# A nanobody against a Streptomyces STAS domain protein

The starting design is a nanobody of 125 residues, and it has no settled way of sitting on its target: the model cannot place it with any confidence. The target is a STAS domain-containing protein from Streptomyces, and the sequence used may be just one domain of it.

Target sequence: MWLPSQLFEGVIPFTISTQYLDDTVLLMACGEIDRACEPVCDDVLASLPATLSSVVLDMQKVPFMDVTGLHFLCALHRHTTRHRIQLHTRGWRAQPRYVLDSALHLDLQGADLNIAVRAALDLL

Starting nanobody: QVQLVESGGGLVQAGGSLRLSCAASGRTFIIQIMGWFRQAPGKEREFVAAIAVSSGRTYYADSVKGRFTISRDNAKNTVYLQMNSLKPEDTAVYYCAAPPSLTTAPYLPESYDYWGQGTQVTVSS

Structure prediction before any mutation:
């Protein structure tokens, strides 16, 4: 029987894998997103070719995020918009979805953030 | 499929220098980080250094900071480990490694799926 907290001593690392399919990149995020993830998130953005047609961010293995996750989504949206790349997101779990919902209710930053959050919630 | 080939190992006197190379070839994904590990006889494999390829961000074990430098040549898909001020304690087989993904834990061997065959470094007293 698996018992998460009592059987594990180490920190589970956060990872983002990158996989190309034609001119689409699939970003598979795994693990919890917090401030320690900022370098990884920055490195992902630096790795994205401007010539992509689309990026898919898959969050299905992310059980938790703090505001760092929201900042990453905003930065990813800004990058893809600047280069006319389509951004899609999927697999939002309960806690990260709550963070997105809260950002909308707090009337956070301008149209770019609202569009990215709405796409993430599949409202468009 | 990723293949990693190390080179540049050998025998050197204490205080000397060596430069290791790791060439990556053949893959179905983009390599985004590469790491160096080492294993001395009878000891566990230990982290040495890593580099995030696109950003150039580097990571070092405390035991090698100031003596070793990791770098990348993007044109050659090759990562280098410049080892200066070598000590007998640096004697080990050095392995190049690559994960399929970027990670907050580049110092953990478990983050890496692909490993080279290793190159021997021997530092004499």
């Amino acid at each position: 029987m698996w018992l998460p907290s009592q059987l594990f001593e180490g920190v589970i690392p956060f990872t983002i894998s990158t996989q190309y399919l034609d001119d689409t990149v699939l970003l598979m995020a795994c693990g919890e997103i917090d401030r320690a993830c900022e370098p990884v998130c920055d490195d992902v953005l630096a790795s994205l070719p401007a010539t992509l047609s689309s990026v898919v961010l898959d969050m299905q293995k992310v059980p938790f995020m703090d505001v760092t996750g929201l900042h990453f989504l905003c930065a990813l949206h800004r990058h893809t918009t600047r280069h006319r790349i389509q951004l899609h997101t999927r697999g939002w779990r309960a806690q990260p979805r709550y963070v997105l919902d809260s950002a909308l209710h707090l009337d956070l930053q301008g149209a770019d953030l609202n569009i990215a959050v709405r796409a993430a919630l599949d409202l468009l | 499929q990723v293949q990693l080939v190390e080179s540049g190992g050998g025998l050197v006197q204490a205080g000397g220098s060596l430069r290791l190379s790791c060439a990556a070839s053949g893959r179905t994904f983009i390599i985004q980080i590469m790491g160096w590990f080492r294993q001395a006889p009878g000891k566990e494999r230990e982290f040495v250094a890593a580099i995030a390829v696109s950003s150039g961000r580097t990571y070092y074990a405390d035991s090698v900071k100031g003596r070793f430098t990791i770098s990348r040549d993007n044109a050659k898909n090759t990562v280098y480990l410049q080892m200066n001020s070598l000590k007998p304690e640096d004697t080990a087989v050095y392995y190049c490694a690559a994960p399929p993904s970027l990670t907050t834990a580049p110092y953990l061997p478990e983050s890496y799926d692909y490993w080279g065959q290793g190159t021997q470094v021997t530092v004499s007293s």

Every structure and binding outcome here is a computed prediction, and none has been measured. Residues are numbered sequentially along each chain, without an antibody numbering scheme. Changes are always made in the nanobody, and each candidate is compared with the parent, meaning the best design up to that point.

Candidate 1. Variant S55->R, assessed against the target, shows a predicted loss in affinity. The change replaces a small hydroxyl side chain in CDR2 with a long, positively charged one. Neither version of the nanobody has a reliable pose, so the loss cannot be traced to any contact. The starting design remains the parent.

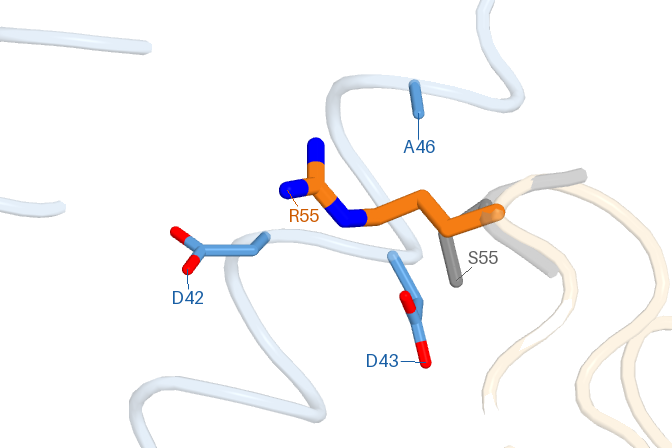
S55->R near target residues D42, D43 and A46, with the old side chain in gray, the new one in orange and the target's residues in blue. Dashes in these pictures mark polar contacts in a single prediction; the description keeps to bonds found in a majority of the models.

Candidate 2. With S54->L in CDR2 and T104->V in CDR3, the binder is predicted to grip the target less well. Both changes trade a hydroxyl for hydrocarbon: leucine also adds bulk, while valine keeps roughly the shape of threonine. The placement is still uncertain, and the two effects cannot be separated. Neither change is kept.

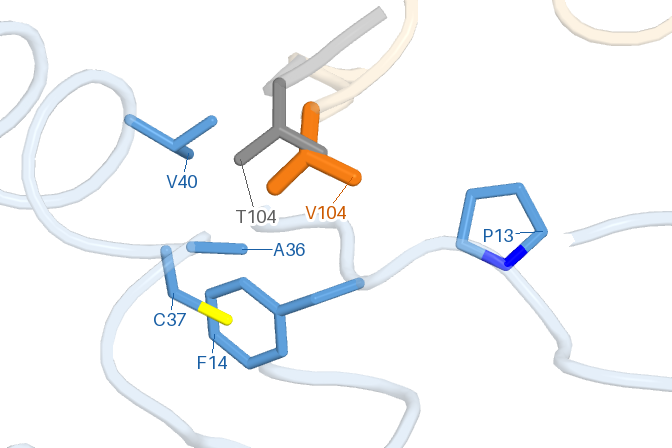
T104->V with target residues P13, F14, A36, C37 and V40.

Candidate 3. Against the target, the R57->Y variant is expected to perform worse than the parent. This CDR2 position gives up a flexible, charged side chain for a neutral aromatic ring. Without a dependable pose there are no contacts to account for the result, and R57 stays.

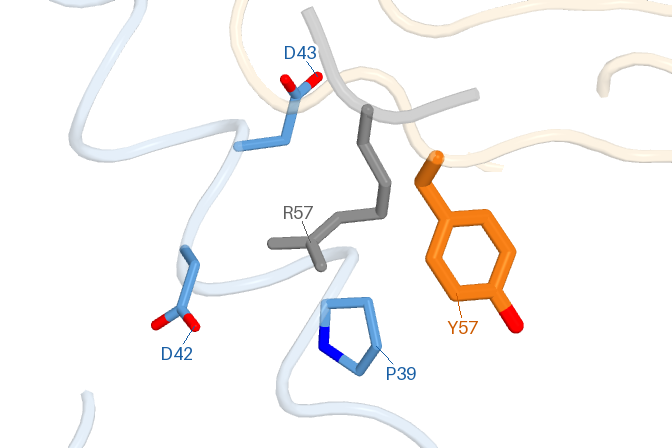
R57->Y with target residues P39, D42 and D43.

Candidate 4. Variant P100->L, in CDR3, brings a predicted gain in affinity. The nanobody now takes up a defined position, with CDR3 beside a target strand and CDR2 against a target helix. Yet L100 itself only grazes S17 and T18 on that strand, which seems too little to explain the gain. Proline restricts the backbone and has no amide hydrogen to donate, so replacing it may let the loop adopt a shape that fits. This candidate becomes the parent.

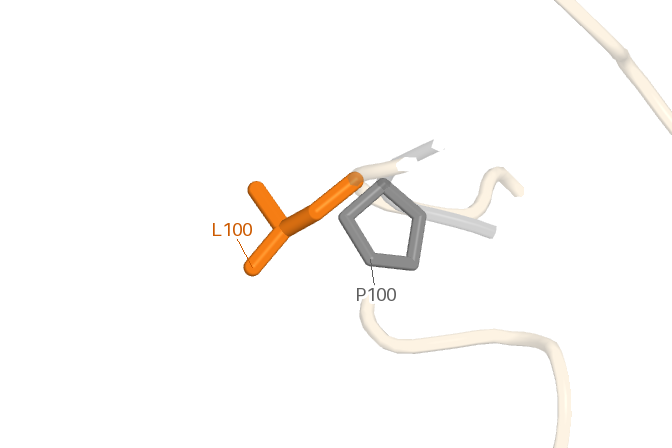
P100->L, with no target residue near enough to be drawn.

Candidate 5. With S54->G and S101->T, the binder's modelled grip on the target is far weaker. In the parent, S54 rests against A46 and S47 of the target helix, and S101 in CDR3 rests against S17 of the target strand. In the candidate, the whole pose becomes uncertain. Glycine removes a side chain and loosens the backbone, while threonine adds a branch close to the backbone. Either could disturb the fit, and both are discarded.

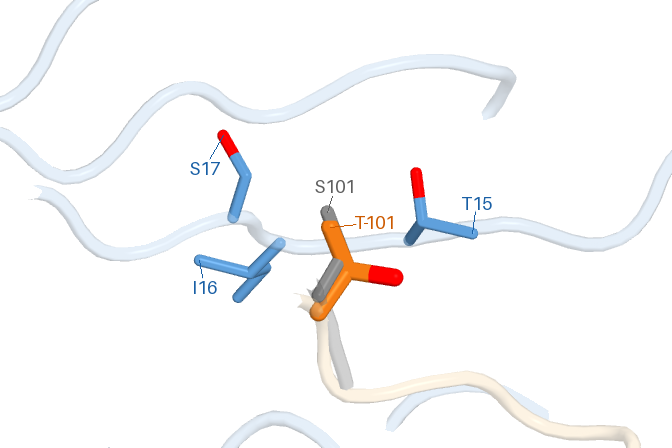
S101->T with target residues T15, I16 and S17.

Candidate 6. The S55->T variant is predicted to outperform the parent. S55 already forms a hydrogen bond to D43 on the target helix. Threonine keeps that bond and, with its extra methyl group, also packs against D43. The neighboring binder residue S54 gains a hydrogen bond to the backbone of the same aspartate. The likely lesson is that a small addition can improve the fit when it preserves the existing polar contact. T55 is carried forward.

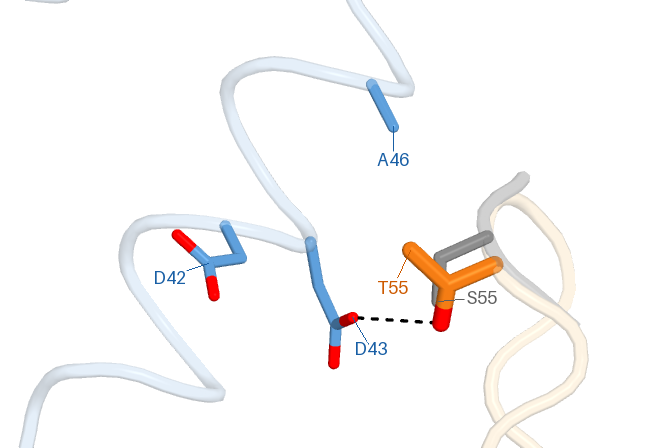
S55->T with target residues D42, D43 and A46.

Candidate 7. The variant combining Q32->R and S54->A shows a computed loss in affinity. Q32, in CDR1, links the target's strand and helix through hydrogen bonds to T18 and S47. The longer arginine still bonds to S47 and now packs against it, but exchanges T18 for Y20. Alanine at 54 keeps the packing on target A46 and S47 but, lacking a hydroxyl, gives up the bond to the D43 backbone. Either alteration could be responsible, and the parent is unchanged.

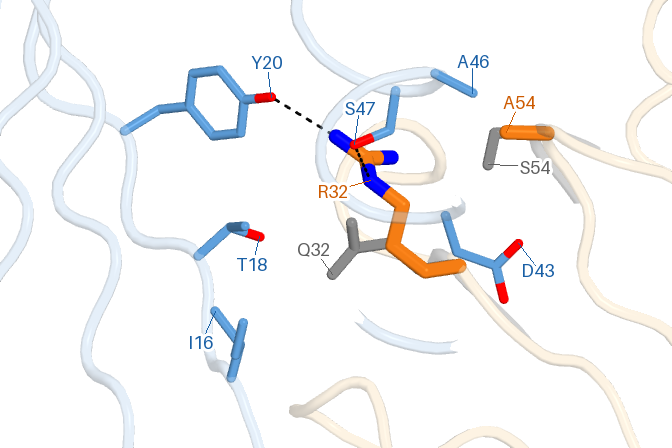
Q32->R and S54->A with target residues I16, T18, Y20, D43, A46 and S47.

Candidate 8. With S101->T alone, the binder is expected to hold the target less tightly. Serine lies against both T15 and S17 of the target strand, whereas threonine retains only S17. The binder's R57 picks up a salt bridge to target D42, but the design as a whole still declines. The same added methyl that helps at position 55 appears to fit poorly here, and it may have contributed to the loss in candidate 5. S101 is retained.

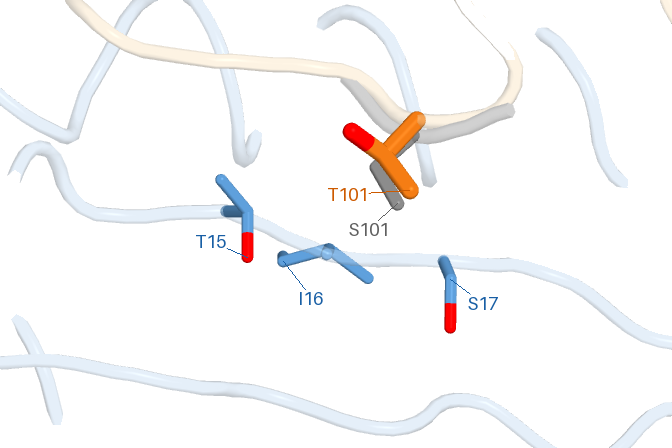
S101->T with target residues T15, I16 and S17.

Candidate 9. Against the target, the variant with S54->A and Y59->I is predicted to do better than the parent. Once again A54 keeps its packing on target A46 and S47 and loses the bond to the D43 backbone. Y59, also in CDR2, only brushes target P39 and D43, and isoleucine makes no lasting contact at all. These contacts do not explain the gain, and neither change can take the credit alone. The result does show that the S54 hydrogen bond is dispensable in this setting, which shifts suspicion for candidate 7 toward R32. Both changes enter the parent.

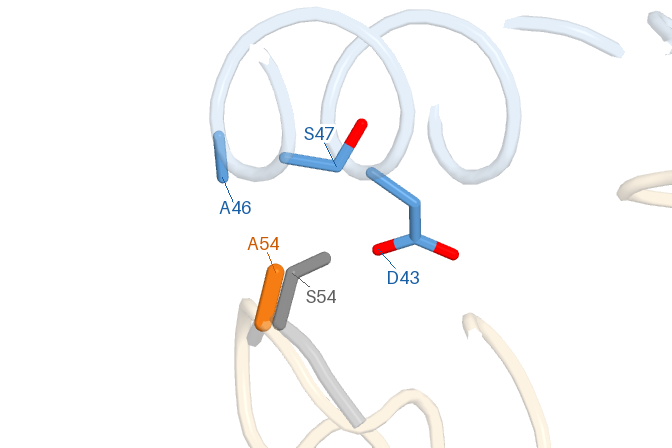
S54->A with target residues D43, A46 and S47.

Candidate 10. The variant carrying A52->V and L100->F gives a predicted drop in affinity. In CDR2, valine turns alanine's faint contact with target D43 into real packing. In CDR3, phenylalanine skims target S17 and T18 just as leucine does, so its ring adds bulk without adding interface. Valine may crowd the charged aspartate, or the ring may unsettle its loop, but the contacts do not decide the matter. A52 and L100 stay.

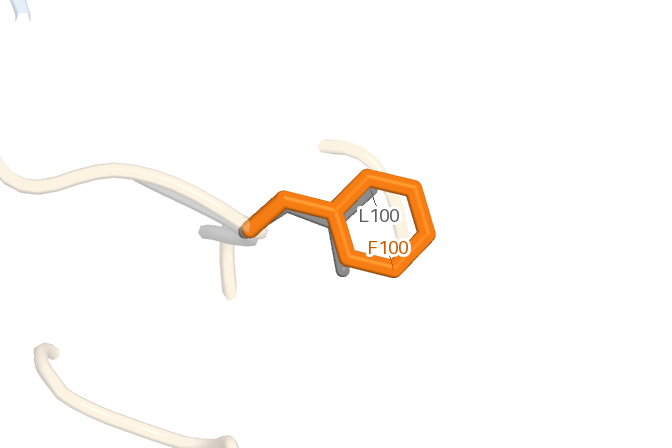
L100->F, with no target residue within drawing range.

Candidate 11. With L102->F, the binder is predicted to grip the target better. This CDR3 residue forms a backbone-to-backbone hydrogen bond with target I16, and its side chain packs on D43 and V44 of the helix. Phenylalanine keeps all of this and also packs against I16 and T18 of the strand. The binder's Q32 loses its hydrogen bonds to T18 and S47, so the broader packing between strand and helix apparently outweighs those polar contacts. F102 passes into the parent.

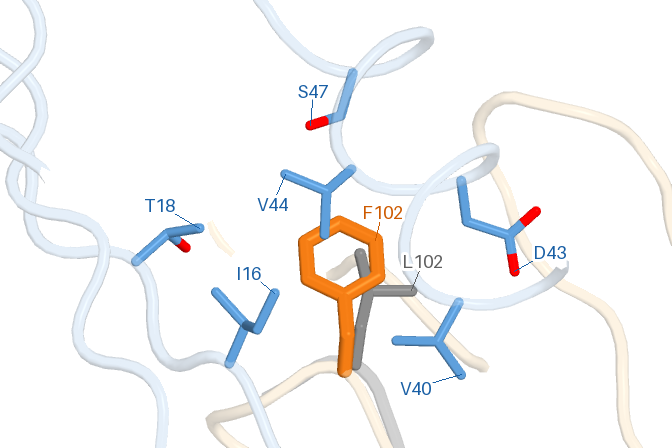
L102->F with target residues I16, T18, V40, D43, V44 and S47.

Candidate 12. The variant with A52->M and R57->Y is computed to perform far worse than the parent. Before the changes, R57 packs on target P39 and forms a salt bridge with D43, which A52 lightly touches. Afterward the model can no longer place the nanobody reliably. Tyrosine cannot supply the positive charge, and methionine may be too large for the space beside D43. The loss cannot be assigned to one of them, although it agrees with the earlier setbacks for Y57 and for the candidate containing V52. Both are dropped.

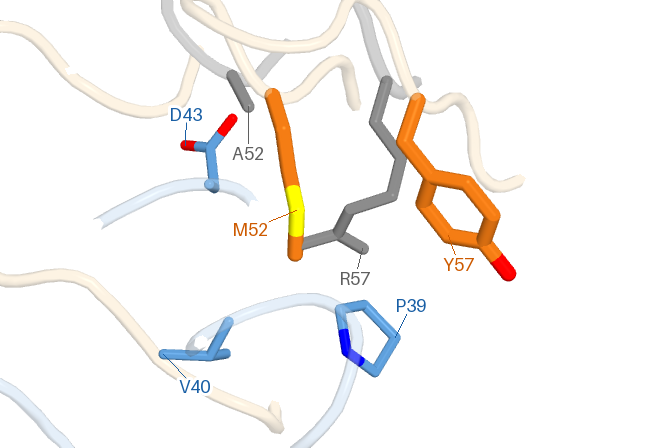
R57->Y and A52->M with target residues P39, V40 and D43.

Candidate 13. Variant A54->N produces a large predicted loss in affinity. Asparagine packs on the same target residues as alanine, A46 and S47, and the binder's F102 even gains contact with S47. The contacts therefore offer no clear explanation. One possibility is that the larger, polar amide is pressed against the helix without a hydrogen-bonding partner. A preference for a small side chain would also fit the leucine of candidate 2. A54 remains.

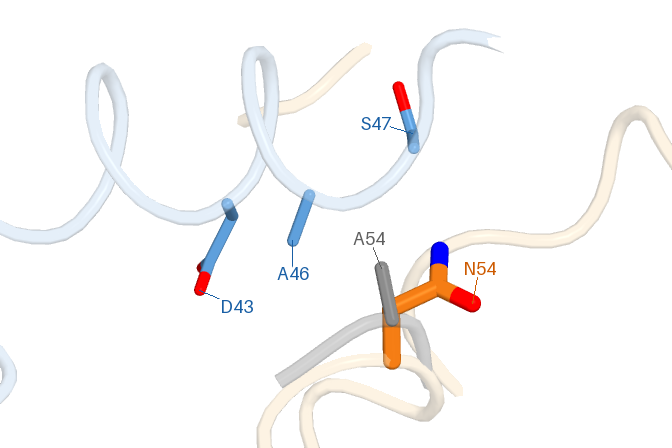
A54->N with target residues D43, A46 and S47.

Candidate 14. With P99->A and F102->L, both in CDR3, the binder's predicted grip on the target improves. Position 99 has no persistent target contact in either form. Leucine at 102 keeps the backbone bond to I16 and the packing on D43 and V44, but gives up the ring's packing on I16 and T18. Elsewhere in the binder, Q32 recovers its bond to target T18, T103 gains one to the backbone of F14, and T104 stops packing on F14 and V40. This design differs from candidate 9 only by P99->A, and it surpasses a parent that had already surpassed candidate 9. Removing the proline therefore appears to help when 102 is leucine, perhaps by letting the loop settle differently. Whether leucine beats phenylalanine alongside A99 is untested. Both changes are carried forward.

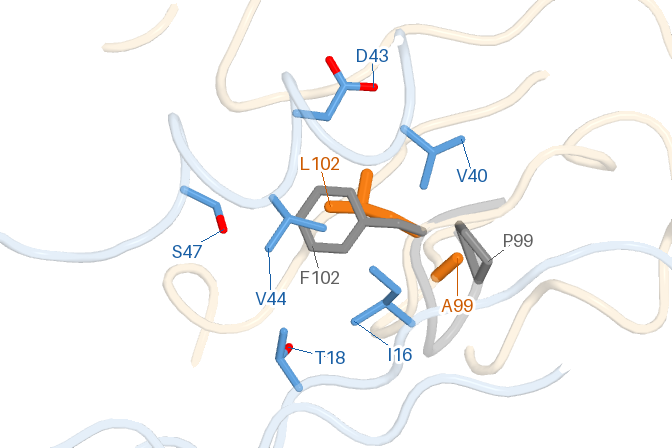
F102->L and P99->A with target residues I16, T18, V40, D43, V44 and S47.

Candidate 15. Against the target, the Y107->L variant is expected to fall short of the parent. Neither side chain at this CDR3 position stays in contact with the target, so the interface does not account for the loss. The flat tyrosine ring may support the loop's shape in a way that branched leucine cannot. Y107 is kept.

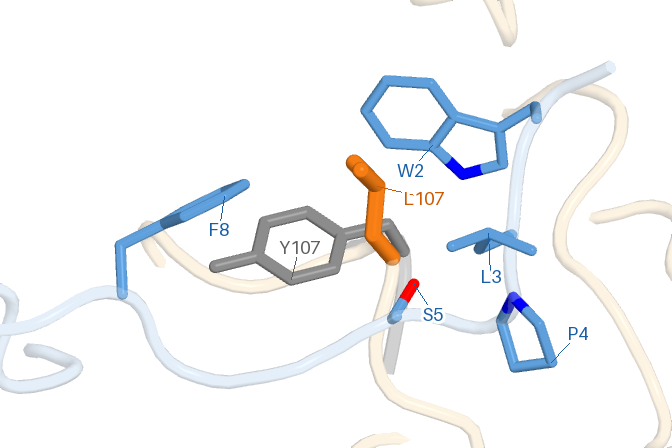
Y107->L with target residues W2, L3, P4, S5 and F8.

Candidate 16. Variant Y107->H shows essentially no change in predicted affinity. Histidine, like tyrosine, makes no sustained contact with the target. It preserves a flat ring with polar character, which may be why it is tolerated where leucine is not. With nothing gained, the parent stands.

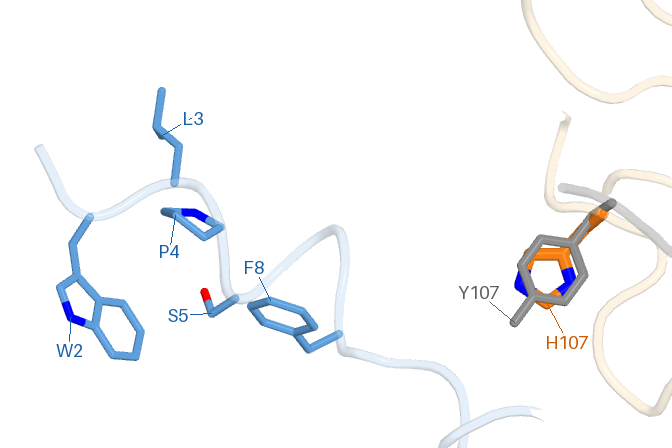
Y107->H with target residues W2, L3, P4, S5 and F8.

The best design overall is candidate 14, which differs from the start by S54->A, S55->T, Y59->I, P99->A and P100->L. It is predicted to bind far better than the starting nanobody, and its interface is modelled with confidence.

Final nanobody: QVQLVESGGGLVQAGGSLRLSCAASGRTFIIQIMGWFRQAPGKEREFVAAIAVATGRTIYADSVKGRFTISRDNAKNTVYLQMNSLKPEDTAVYYCAAALSLTTAPYLPESYDYWGQGTQVTVSS

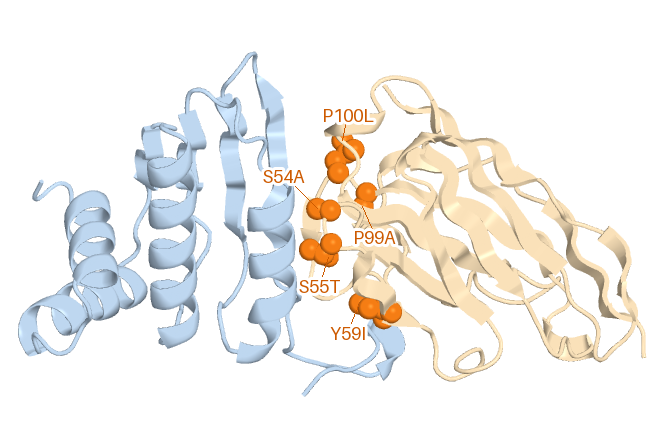
The final complex, with the target in pale blue, the binder in pale orange and the side chains that differ from the start as orange spheres.

On this target, the predictions favor a binder that engages two neighboring surfaces. The first is the loop and strand from P13 to T18, held largely by CDR3. The binder's L102 and T104 pair their backbones with target I16 and F14, and T103 and T104 also make hydrogen bonds to the F14 backbone. T104 packs on target C37, A105 on P13 and S101 on S17, while Q32 of CDR1 bonds to T18. Position 101 does better as serine than as threonine. Position 102 suits a sizeable hydrophobic side chain, leucine or phenylalanine, that reaches across to target D43 and V44.

The second surface is the helix around target D43, met by CDR2. Here the favored arrangement is a positive charge at binder position 57, where arginine pairs with D43 and lies against P39, a threonine at 55 that both bonds to and packs on D43, and a small residue at 54 against A46 and S47.

The predictions argue against extra bulk at 54, arginine at 55 and tyrosine at 57. Glycine at 54, arginine at 32, larger residues at 52 and phenylalanine at 100 are also suspect, though each is tested only alongside another change. Finally, residues with little or no target contact still matter: the models favor replacing the prolines at 99 and 100 and keeping a ring at 107, probably for the sake of the CDR3 loop's shape.